User: The target is a cell wall hydrolase from Clostridium estertheticum, possibly just one domain of it. Where does this 73-residue minibinder sit on it?

Target: MNLLARLITAEAGGESYIAQVAVGAVVMNRVKSSSFPNSISAVINQKYNGSYQFTCVQNGNIKRPAPASDVKAALAAINGTNPIKNALFFNNGVKKSGSIKIGNMIFM

Starting binder: PPETPAEEADAVMRELARRLGLARPRSEAARRFLRRLRGEVGFHLFQNPLSLEEAIELVERGSREAVARILAQ

A model of the two together, with the target as the first chain:
């Protein structure tokens, strides 16, 4: 719970509440996927070739406390709120065909 | 050309499996490895994007030791 909330703060702290829920939903979609580890902590701490895939884990920003709204967003995602269908990835780039845009974030 | 992220990832996975000698995986270990590799491919295509050629080369290089162990079985 606390770890997911802190991830949401680090990745989407300046975004809308629904975008914050969406980041949580990406982690929950990964937990369910055979392409990823099967726990929230393992997904968040996952490495490729020795490097963390979430930059906030690598640089320590994940240690910053989450505000109450991001704790609420993490709870919503854990309880099944999912505005991004099957999306497994997100970035701040240009919308691609088949992606879902929420504010400044693209989910795919 | 692929129209969706899933189709793009599938195309990259087909090329990687061919390069790694896993186009016809013969063990559950090989199939599980390919499933996990698909997550890494998606990360390099969609979350921290590289070109298709860069993603393929990076993932292939990082996979060589694990694939060698799988194929030695």
């Amino acid at each position: 719970m606390n770890l997911l909330a802190r991830l949401i703060t680090a990745e989407a702290g300046g975004e809308s509440y629904i975008a914050q829920v969406a980041v949580g939903a990406v982690v929950m979609n990964r937990v369910k996927s055979s392409s990823f580890p099967n726990s929230i902590s393992a997904v968040i701490n996952q490495k490729y070739n020795g490097s963390y895939q979430f930059t906030c884990v690598q640089n320590g920003n994940i240690k910053r406390p989450a505000p109450a709204s991001d704790v609420k967003a993490a709870l919503a995602a854990i309880n099944g709120t999912n505005p991004i269908k099957n999306a497994l990835f997100f970035n701040n780039g240009v919308k691609k065909s088949g992606s879902i845009k929420i504010g400044n974030m693209i989910f795919m | 050309p692929p129209e969706t992220p899933a189709e793009e990832a599938d195309a990259v996975m087909r090329e990687l499996a061919r390069r790694l000698g896993l186009a016809r995986p013969r063990s559950e270990a090989a199939r599980r490895f390919l499933r996990r590799l698909r997550g890494e491919v998606g990360f390099h295509l969609f979350q921290n994007p590289l070109s298709l050629e860069e993603a393929i080369e990076l993932v292939e290089r990082g996979s060589r030791e694990a694939v060698a162990r799988i194929l030695a079985q």

Model: The site mixes the target's aromatic and oily Phe36, Tyr48, Phe89 and Met108 with its polar Arg30, Ser35, Gln53, Asn91 and Lys96. The binder's second helix makes most of the contacts, helped by the first. Every structure and binding effect here is a computer prediction, not a measurement. Mutations are always in the binder, and each round builds on the baseline, the best design so far.

User: The first round changes Glu40 to Ile, His44 to Tyr and Pro49 to Asn. Is this variant predicted to bind worse?

Model: No, about equally, so the baseline stays. Ile40 rests against target Tyr48 as the glutamate does, and Tyr44 joins it there. In the loop, Asn49 turns a faint touch on target Asn91 into a hydrogen bond. However, binder Phe43 leaves target Tyr48 and binder Arg36 leaves target Ser35, so gains and losses may cancel.

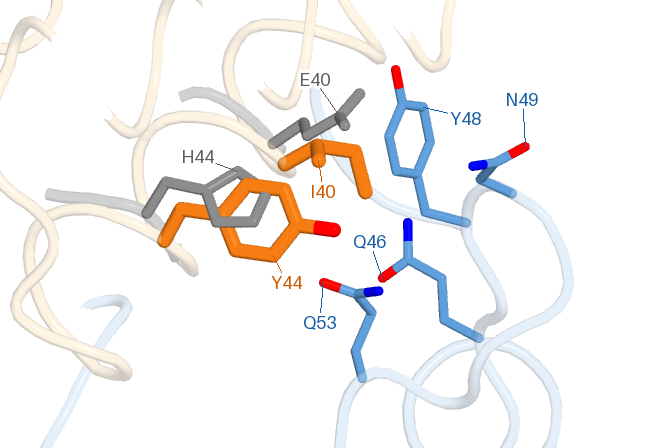
Glu40 to Ile and His44 to Tyr near target Tyr48 and Gln53, with old side chains gray, new ones orange and target residues blue. Throughout, dashed lines are the polar contacts of just the one model drawn; a bond that most other predictions lack is treated as absent in the text.

User: With Ala30 to Glu, Glu40 to Leu and Leu58 to Gln, does the binder hold on more tightly?

Model: Seemingly not; its predicted grip loosens greatly. Leu40 still meets target Tyr48, but binder Phe43 loses that contact. Position 58 no longer grazes target Asn49, and position 30 has no steady partner either way. These small shifts don't explain so large a drop.

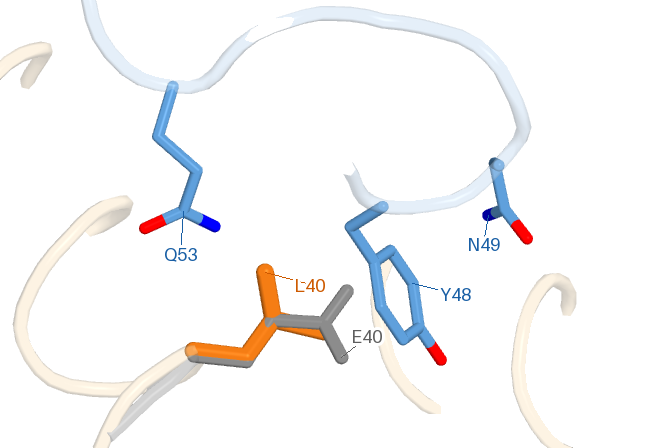
Glu40 to Leu beside target Tyr48, Asn49 and Gln53.

User: Is the variant with Glu40 to Gln, Phe43 to Val and Phe46 to Val worth pursuing for binding?

Model: No, it is expected to bind far worse, and it cannot be placed reliably on the target. In the baseline, Phe43 lies against target Tyr48 and Gln53, while Phe46 covers target Phe89 and Met108. Two small valines may leave that surface underfilled, though no single mutation can be blamed.

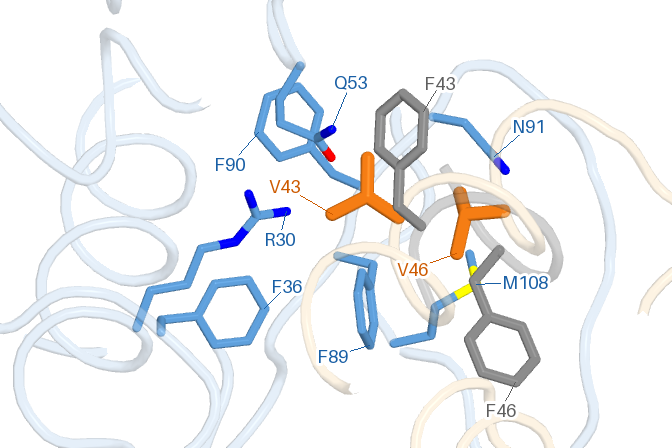
Phe43 to Val and Phe46 to Val among target Gln53, Phe89 and Met108.

User: Is a variant with Ala9 to Gln, Phe43 to Ile and Leu58 to Arg going to bind worse?

Model: No, the prediction is better, and it becomes the baseline. Ile43, on the second helix, keeps target Gln53 and trades target Tyr48 for Phe89, whose ring may suit a compact, branched hydrocarbon. Gln9 only brushes that ring, and Arg58 has no lasting target contact. Binder Arg36 and Gln47 each lose some packing. This round alone cannot assign the credit.

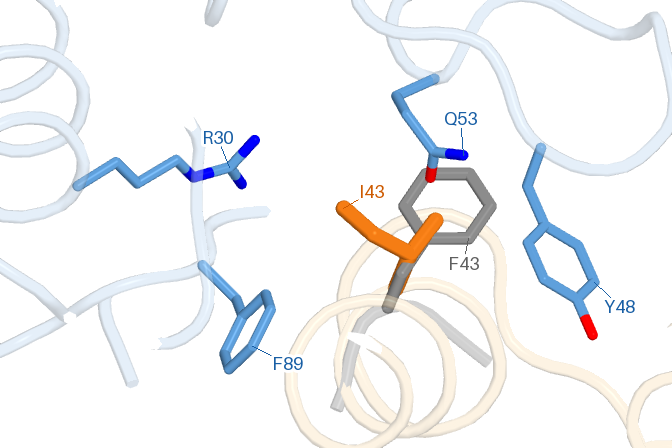
Phe43 to Ile with target Tyr48, Gln53 and Phe89.

User: Does the Gln47 to Arg variant hold the target more tightly?

Model: Seemingly not; its modelled grip loosens. Gln47, late in the second helix, hydrogen-bonds to target Arg30. Arginine gives that up for a salt bridge to target Glu11 and packing against target Phe90. The original bond may be worth more, or a positive charge may sit poorly near target Arg30.

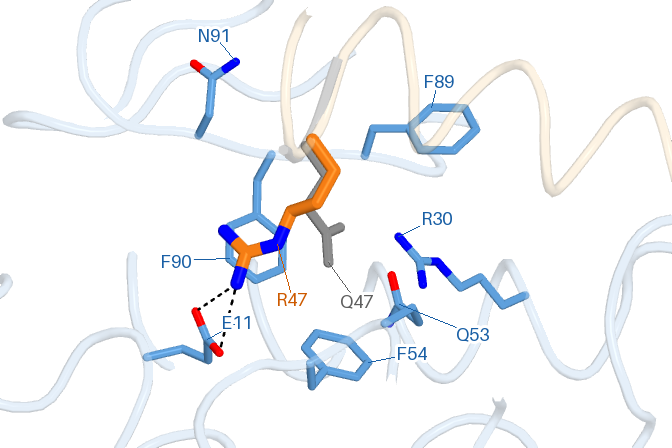
Gln47 to Arg near target Glu11, Arg30 and Phe90.

User: Is Ile43 to Leu worth pursuing?

Model: No, its computed binding is worse. Leucine keeps target Gln53 and Phe89 and also reaches target Phe36 and Tyr48, so the contacts alone don't explain the loss. Perhaps isoleucine, which branches closer to the backbone, fits more snugly. Touching more residues need not mean fitting better.

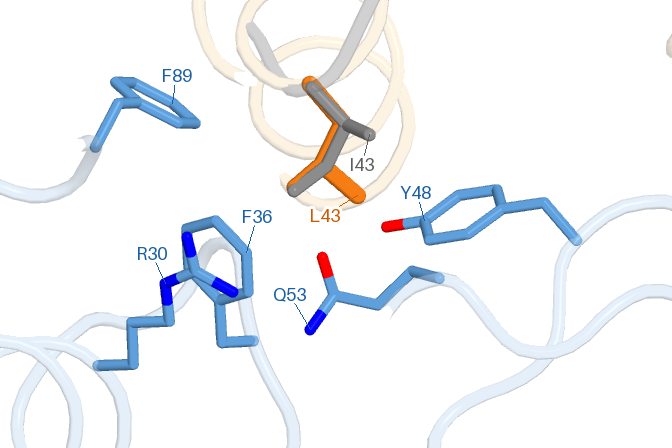
Ile43 to Leu amid target Phe36, Tyr48, Gln53 and Phe89.

User: Is Glu40 to Ile, on its own, going to make binding worse?

Model: No, it is predicted to bind better, and it joins the baseline. Glu40 leans on target Tyr48 and hydrogen-bonds to target Gln53, whereas Ile40 packs against both. An uncharged, oily side chain plausibly suits the tyrosine ring better. Nearby, binder Arg36 regains target Ser35, binder Ile43 reaches target Phe36, and binder Gln47 bonds to the backbone of target Gln53.

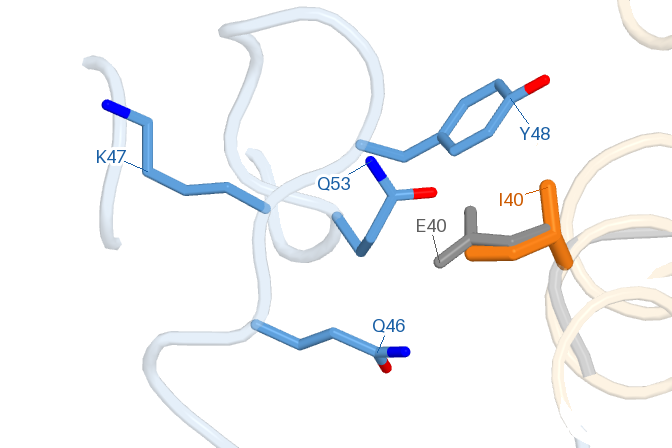
Glu40 to Ile next to target Tyr48 and Gln53.

User: Do Phe46 to Leu and Gly62 to Leu together tighten the hold?

Model: Seemingly not; the predicted grip loosens sharply, and no dependable bound arrangement emerges. One mutation removes the ring lying on target Phe89 and Met108. The other adds bulk where the third helix passes close to target Tyr48 and Asn49. Either lost packing or crowding could be responsible.

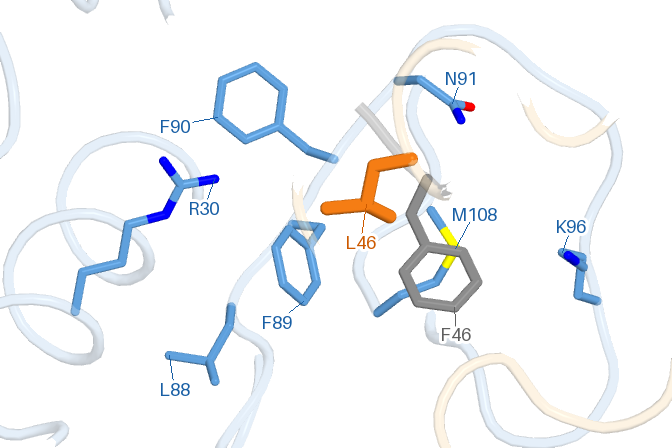
Phe46 to Leu, laid onto the earlier design's pose, by target Phe89, Asn91 and Met108.

User: Is the Phe46 to Tyr variant worth pursuing?

Model: Not for binding, which is computed to be about unchanged, so Phe46 stays. Tyrosine preserves the packing with target Phe89 and Met108 and the backbone hydrogen bond to target Asn91. The shared six-membered ring seems to do the work, with the hydroxyl merely tolerated.

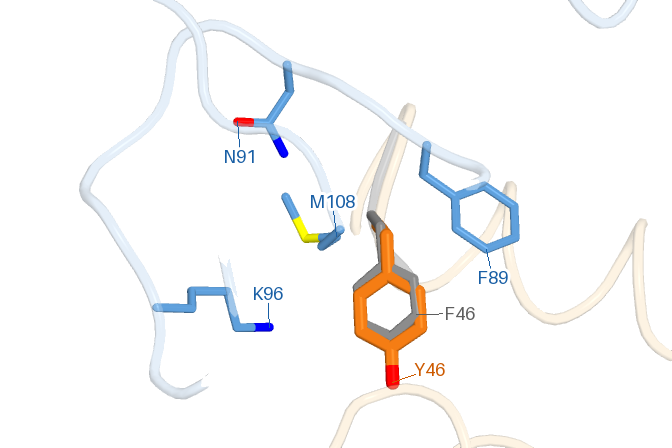
Phe46 to Tyr with target Phe89, Asn91, Lys96 and Met108.

User: This round changes Asn48 to His and Leu52 to Arg. Will it bind worse?

Model: No, better in the prediction, and both mutations enter the baseline. In the loop after the second helix, Asn48 only skims target Gln53 and Thr55, while His48 hydrogen-bonds to the backbone of that glutamine. This may anchor the loop, although binder Ile43 slips off target Phe36. Position 52 has no steady target contact before or after, but its contribution can't be separated out.

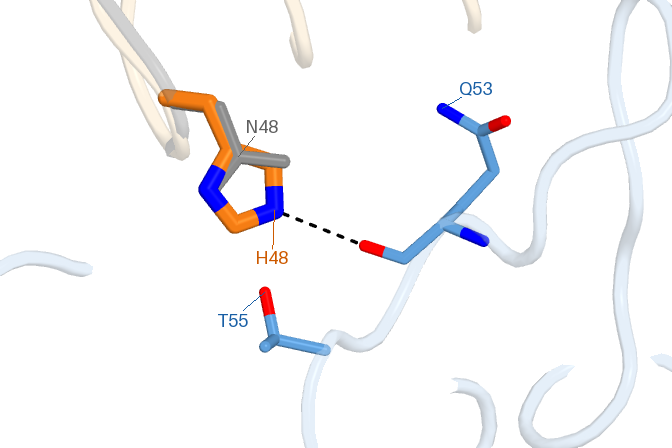
Asn48 to His beside target Gln53 and Thr55.

User: Does the Pro5 to Trp variant hold on more tightly?

Model: Seemingly not; its modelled grip stays similar, and the baseline keeps proline. Pro5, in the first helix, rests on target Met108. Tryptophan also spreads over target Lys96, Gly98 and Ser99, with hydrogen bonds to the target backbone at Ser97 and Gly98. The contacts don't reveal why this wider footprint brings no gain.

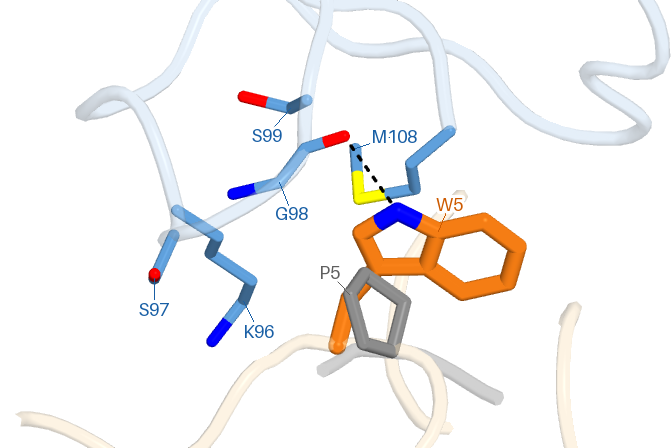
Pro5 to Trp alongside target Lys96, Ser97, Gly98, Ser99 and Met108.

User: Is Glu3 to Lys with Leu37 to Arg worth pursuing?

Model: No, it is predicted to bind far worse. Lys3 loses a faint touch on target Ser97, Arg37 just reaches target Tyr48, and binder His44 loses the packing it has on that ring in the baseline. Leu37 has no steady target contact, so it might support the binder's own fold, but the cause is uncertain.

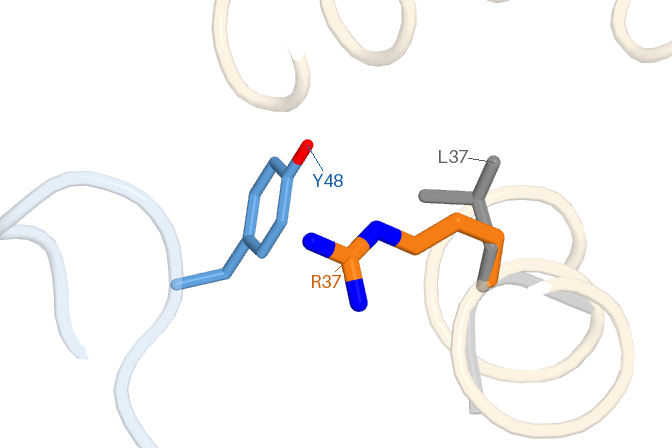
Leu37 to Arg near target Tyr48.

User: Is the variant with Gly42 to Arg and Phe46 to Trp going to bind worse?

Model: Yes, far worse by prediction, with no trustworthy placement on the target. Gly42 lies just beside target Phe89, the same ring that Phe46 covers. Enlarging both binder residues may overcrowd this patch, though the pair doesn't show whether tryptophan alone would fit.

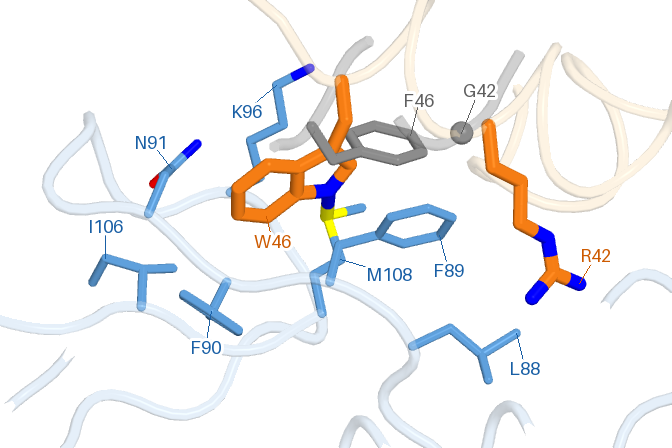
Gly42 to Arg and Phe46 to Trp around target Phe89, Asn91 and Met108.

User: Do Arg35 to Gln and Gly42 to Lys give a tighter hold?

Model: Seemingly not; the computed grip is far looser and the binder's position is unresolved. Arg35 bonds to target Ser35 through its backbone, which glutamine could in principle do too. That casts suspicion on a long, charged lysine beside target Phe89, but neither mutation is tested alone.

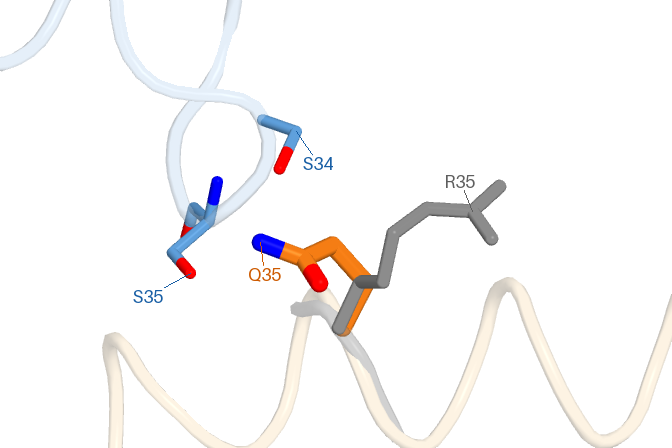
Arg35 to Gln, overlaid on the earlier design's pose, with target Ser34 and Ser35.

User: Is Ile43 to Ala worth pursuing for binding?

Model: No, it is expected to bind worse. Isoleucine sits firmly against target Gln53 and Phe89, while alanine's methyl group scarcely reaches them. Alanine generally favors helices, so lost packing is a likelier explanation than a weakened helix.

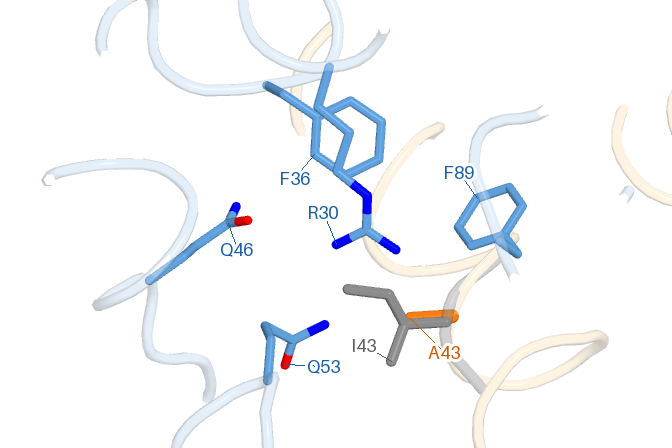
Ile43 to Ala facing target Phe36, Gln53 and Phe89.

User: Will Ile43 to Ser with Phe46 to Gln bind worse?

Model: Yes, the prediction is far worse, and it gives no convincing complex. Both original side chains press on target Phe89, and both replacements are smaller and polar. They probably cover the ring poorly and cost more to pull out of water.

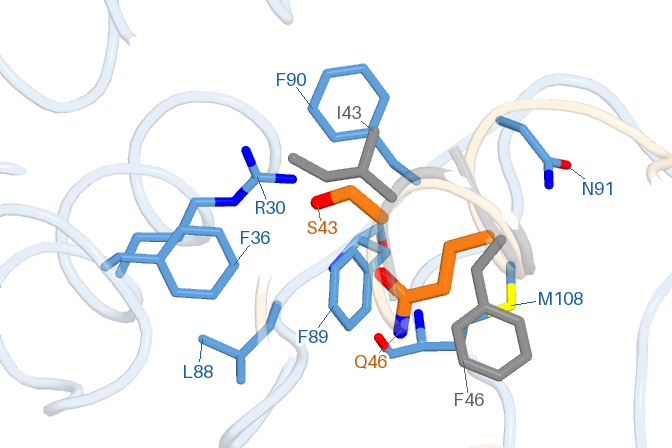
Ile43 to Ser and Phe46 to Gln, placed on the earlier design's pose, near target Phe36, Phe89 and Met108.

User: Does the variant with Ile40 to Thr and His44 to Leu hold more tightly?

Model: Seemingly not; its predicted grip loosens. Both baseline residues lie against target Tyr48. Thr40 still does, with less oily surface, while Leu44 makes no stable contact. Binder Gln47 also loses its bond to the backbone of target Gln53. Thinner coverage of the tyrosine may outweigh the packing that binder Ile43 gains with target Arg30 and Phe36.

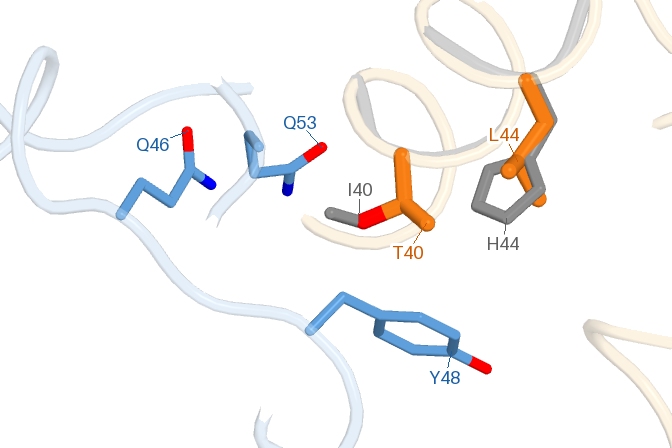
Ile40 to Thr and His44 to Leu by target Gln46, Tyr48 and Gln53.

User: Is the combination of Thr4 to Ser, Ile43 to Phe and His48 to Gln worth pursuing?

Model: No, its modelled binding is worse. Phe43 keeps target Gln53 but misses target Phe89, and binder positions 47 and 48 both lose their bonds to the backbone of target Gln53. Ser4 also drops a slight contact with target Ser97. Any of these could contribute.

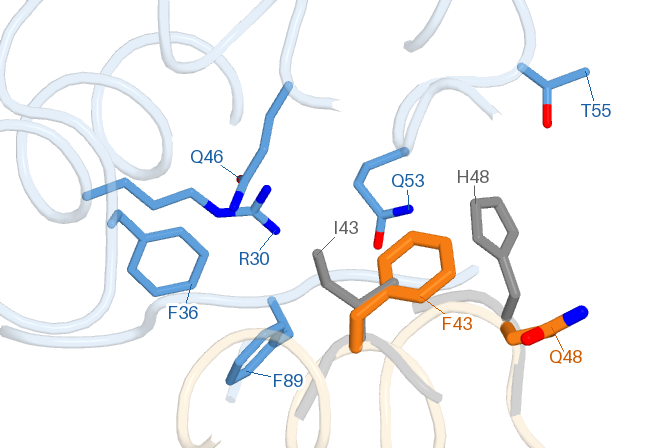
Ile43 to Phe and His48 to Gln with target Gln53, Thr55 and Phe89.

User: Is Ile43 to Phe alone going to bind worse?

Model: Yes, it is predicted to be worse. The ring again misses target Phe89. Binder Gln47 and His48 lose their bonds to the backbone of target Gln53, and binder His44 leaves target Tyr48, suggesting that the bulkier residue displaces its neighbors. This supports a role for Ile43 in the fourth round's gain.

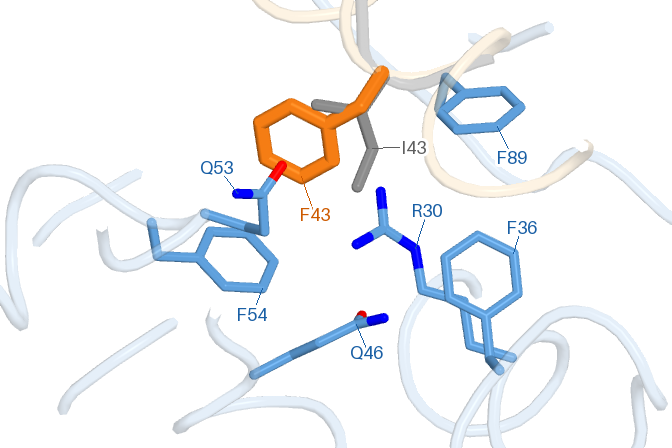
Ile43 to Phe among target Phe36, Gln53 and Phe89.

User: Which design is best overall?

Model: The baseline from the tenth round, carrying Ala9 to Gln, Glu40 to Ile, Phe43 to Ile, Asn48 to His, Leu52 to Arg and Leu58 to Arg. It is predicted to bind far better than the start, and its interface is modelled with confidence.

Final binder: PPETPAEEQDAVMRELARRLGLARPRSEAARRFLRRLRGIVGIHLFQHPLSREEAIERVERGSREAVARILAQ

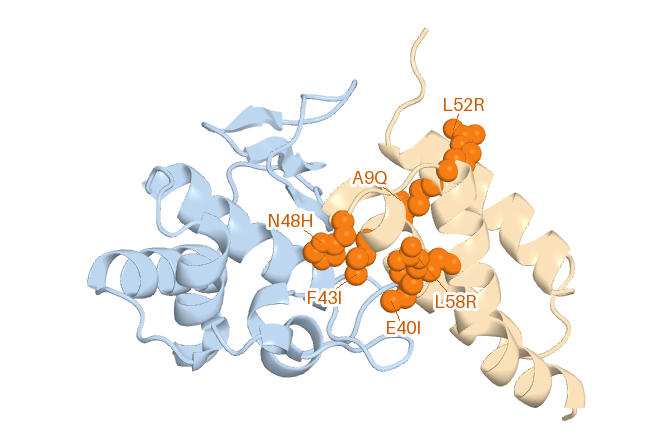
The whole final complex, with the target pale blue, the binder pale orange and side chains that differ from the start as orange spheres.

User: What does this target want from a binder?

Model: The predictions favor a closely fitted, oily face on the second helix. That means isoleucine at 40 against target Tyr48, isoleucine at 43 against target Gln53 and Phe89, and phenylalanine or tyrosine at 46 over target Phe89 and Met108.

Around that face they favor hydrogen bonds, from binder Gln47 to target Arg30 and from binder Gln47 and His48 to the backbone of target Gln53. The best design also surrounds target Tyr48 with binder His44, Val59 and Ser63, rests binder Arg36 on target Ser35 and Phe36, and pairs binder Glu8 with target Lys96.

They disfavor leucine, alanine or phenylalanine at 43 and arginine at 47. With less certainty, because the mutations come in combinations, they also argue against charged residues at 37 or 42, bulk at 62, and tryptophan or nonaromatic residues at 46. Extra contacts alone, as with tryptophan at 5, do not ensure better predicted binding.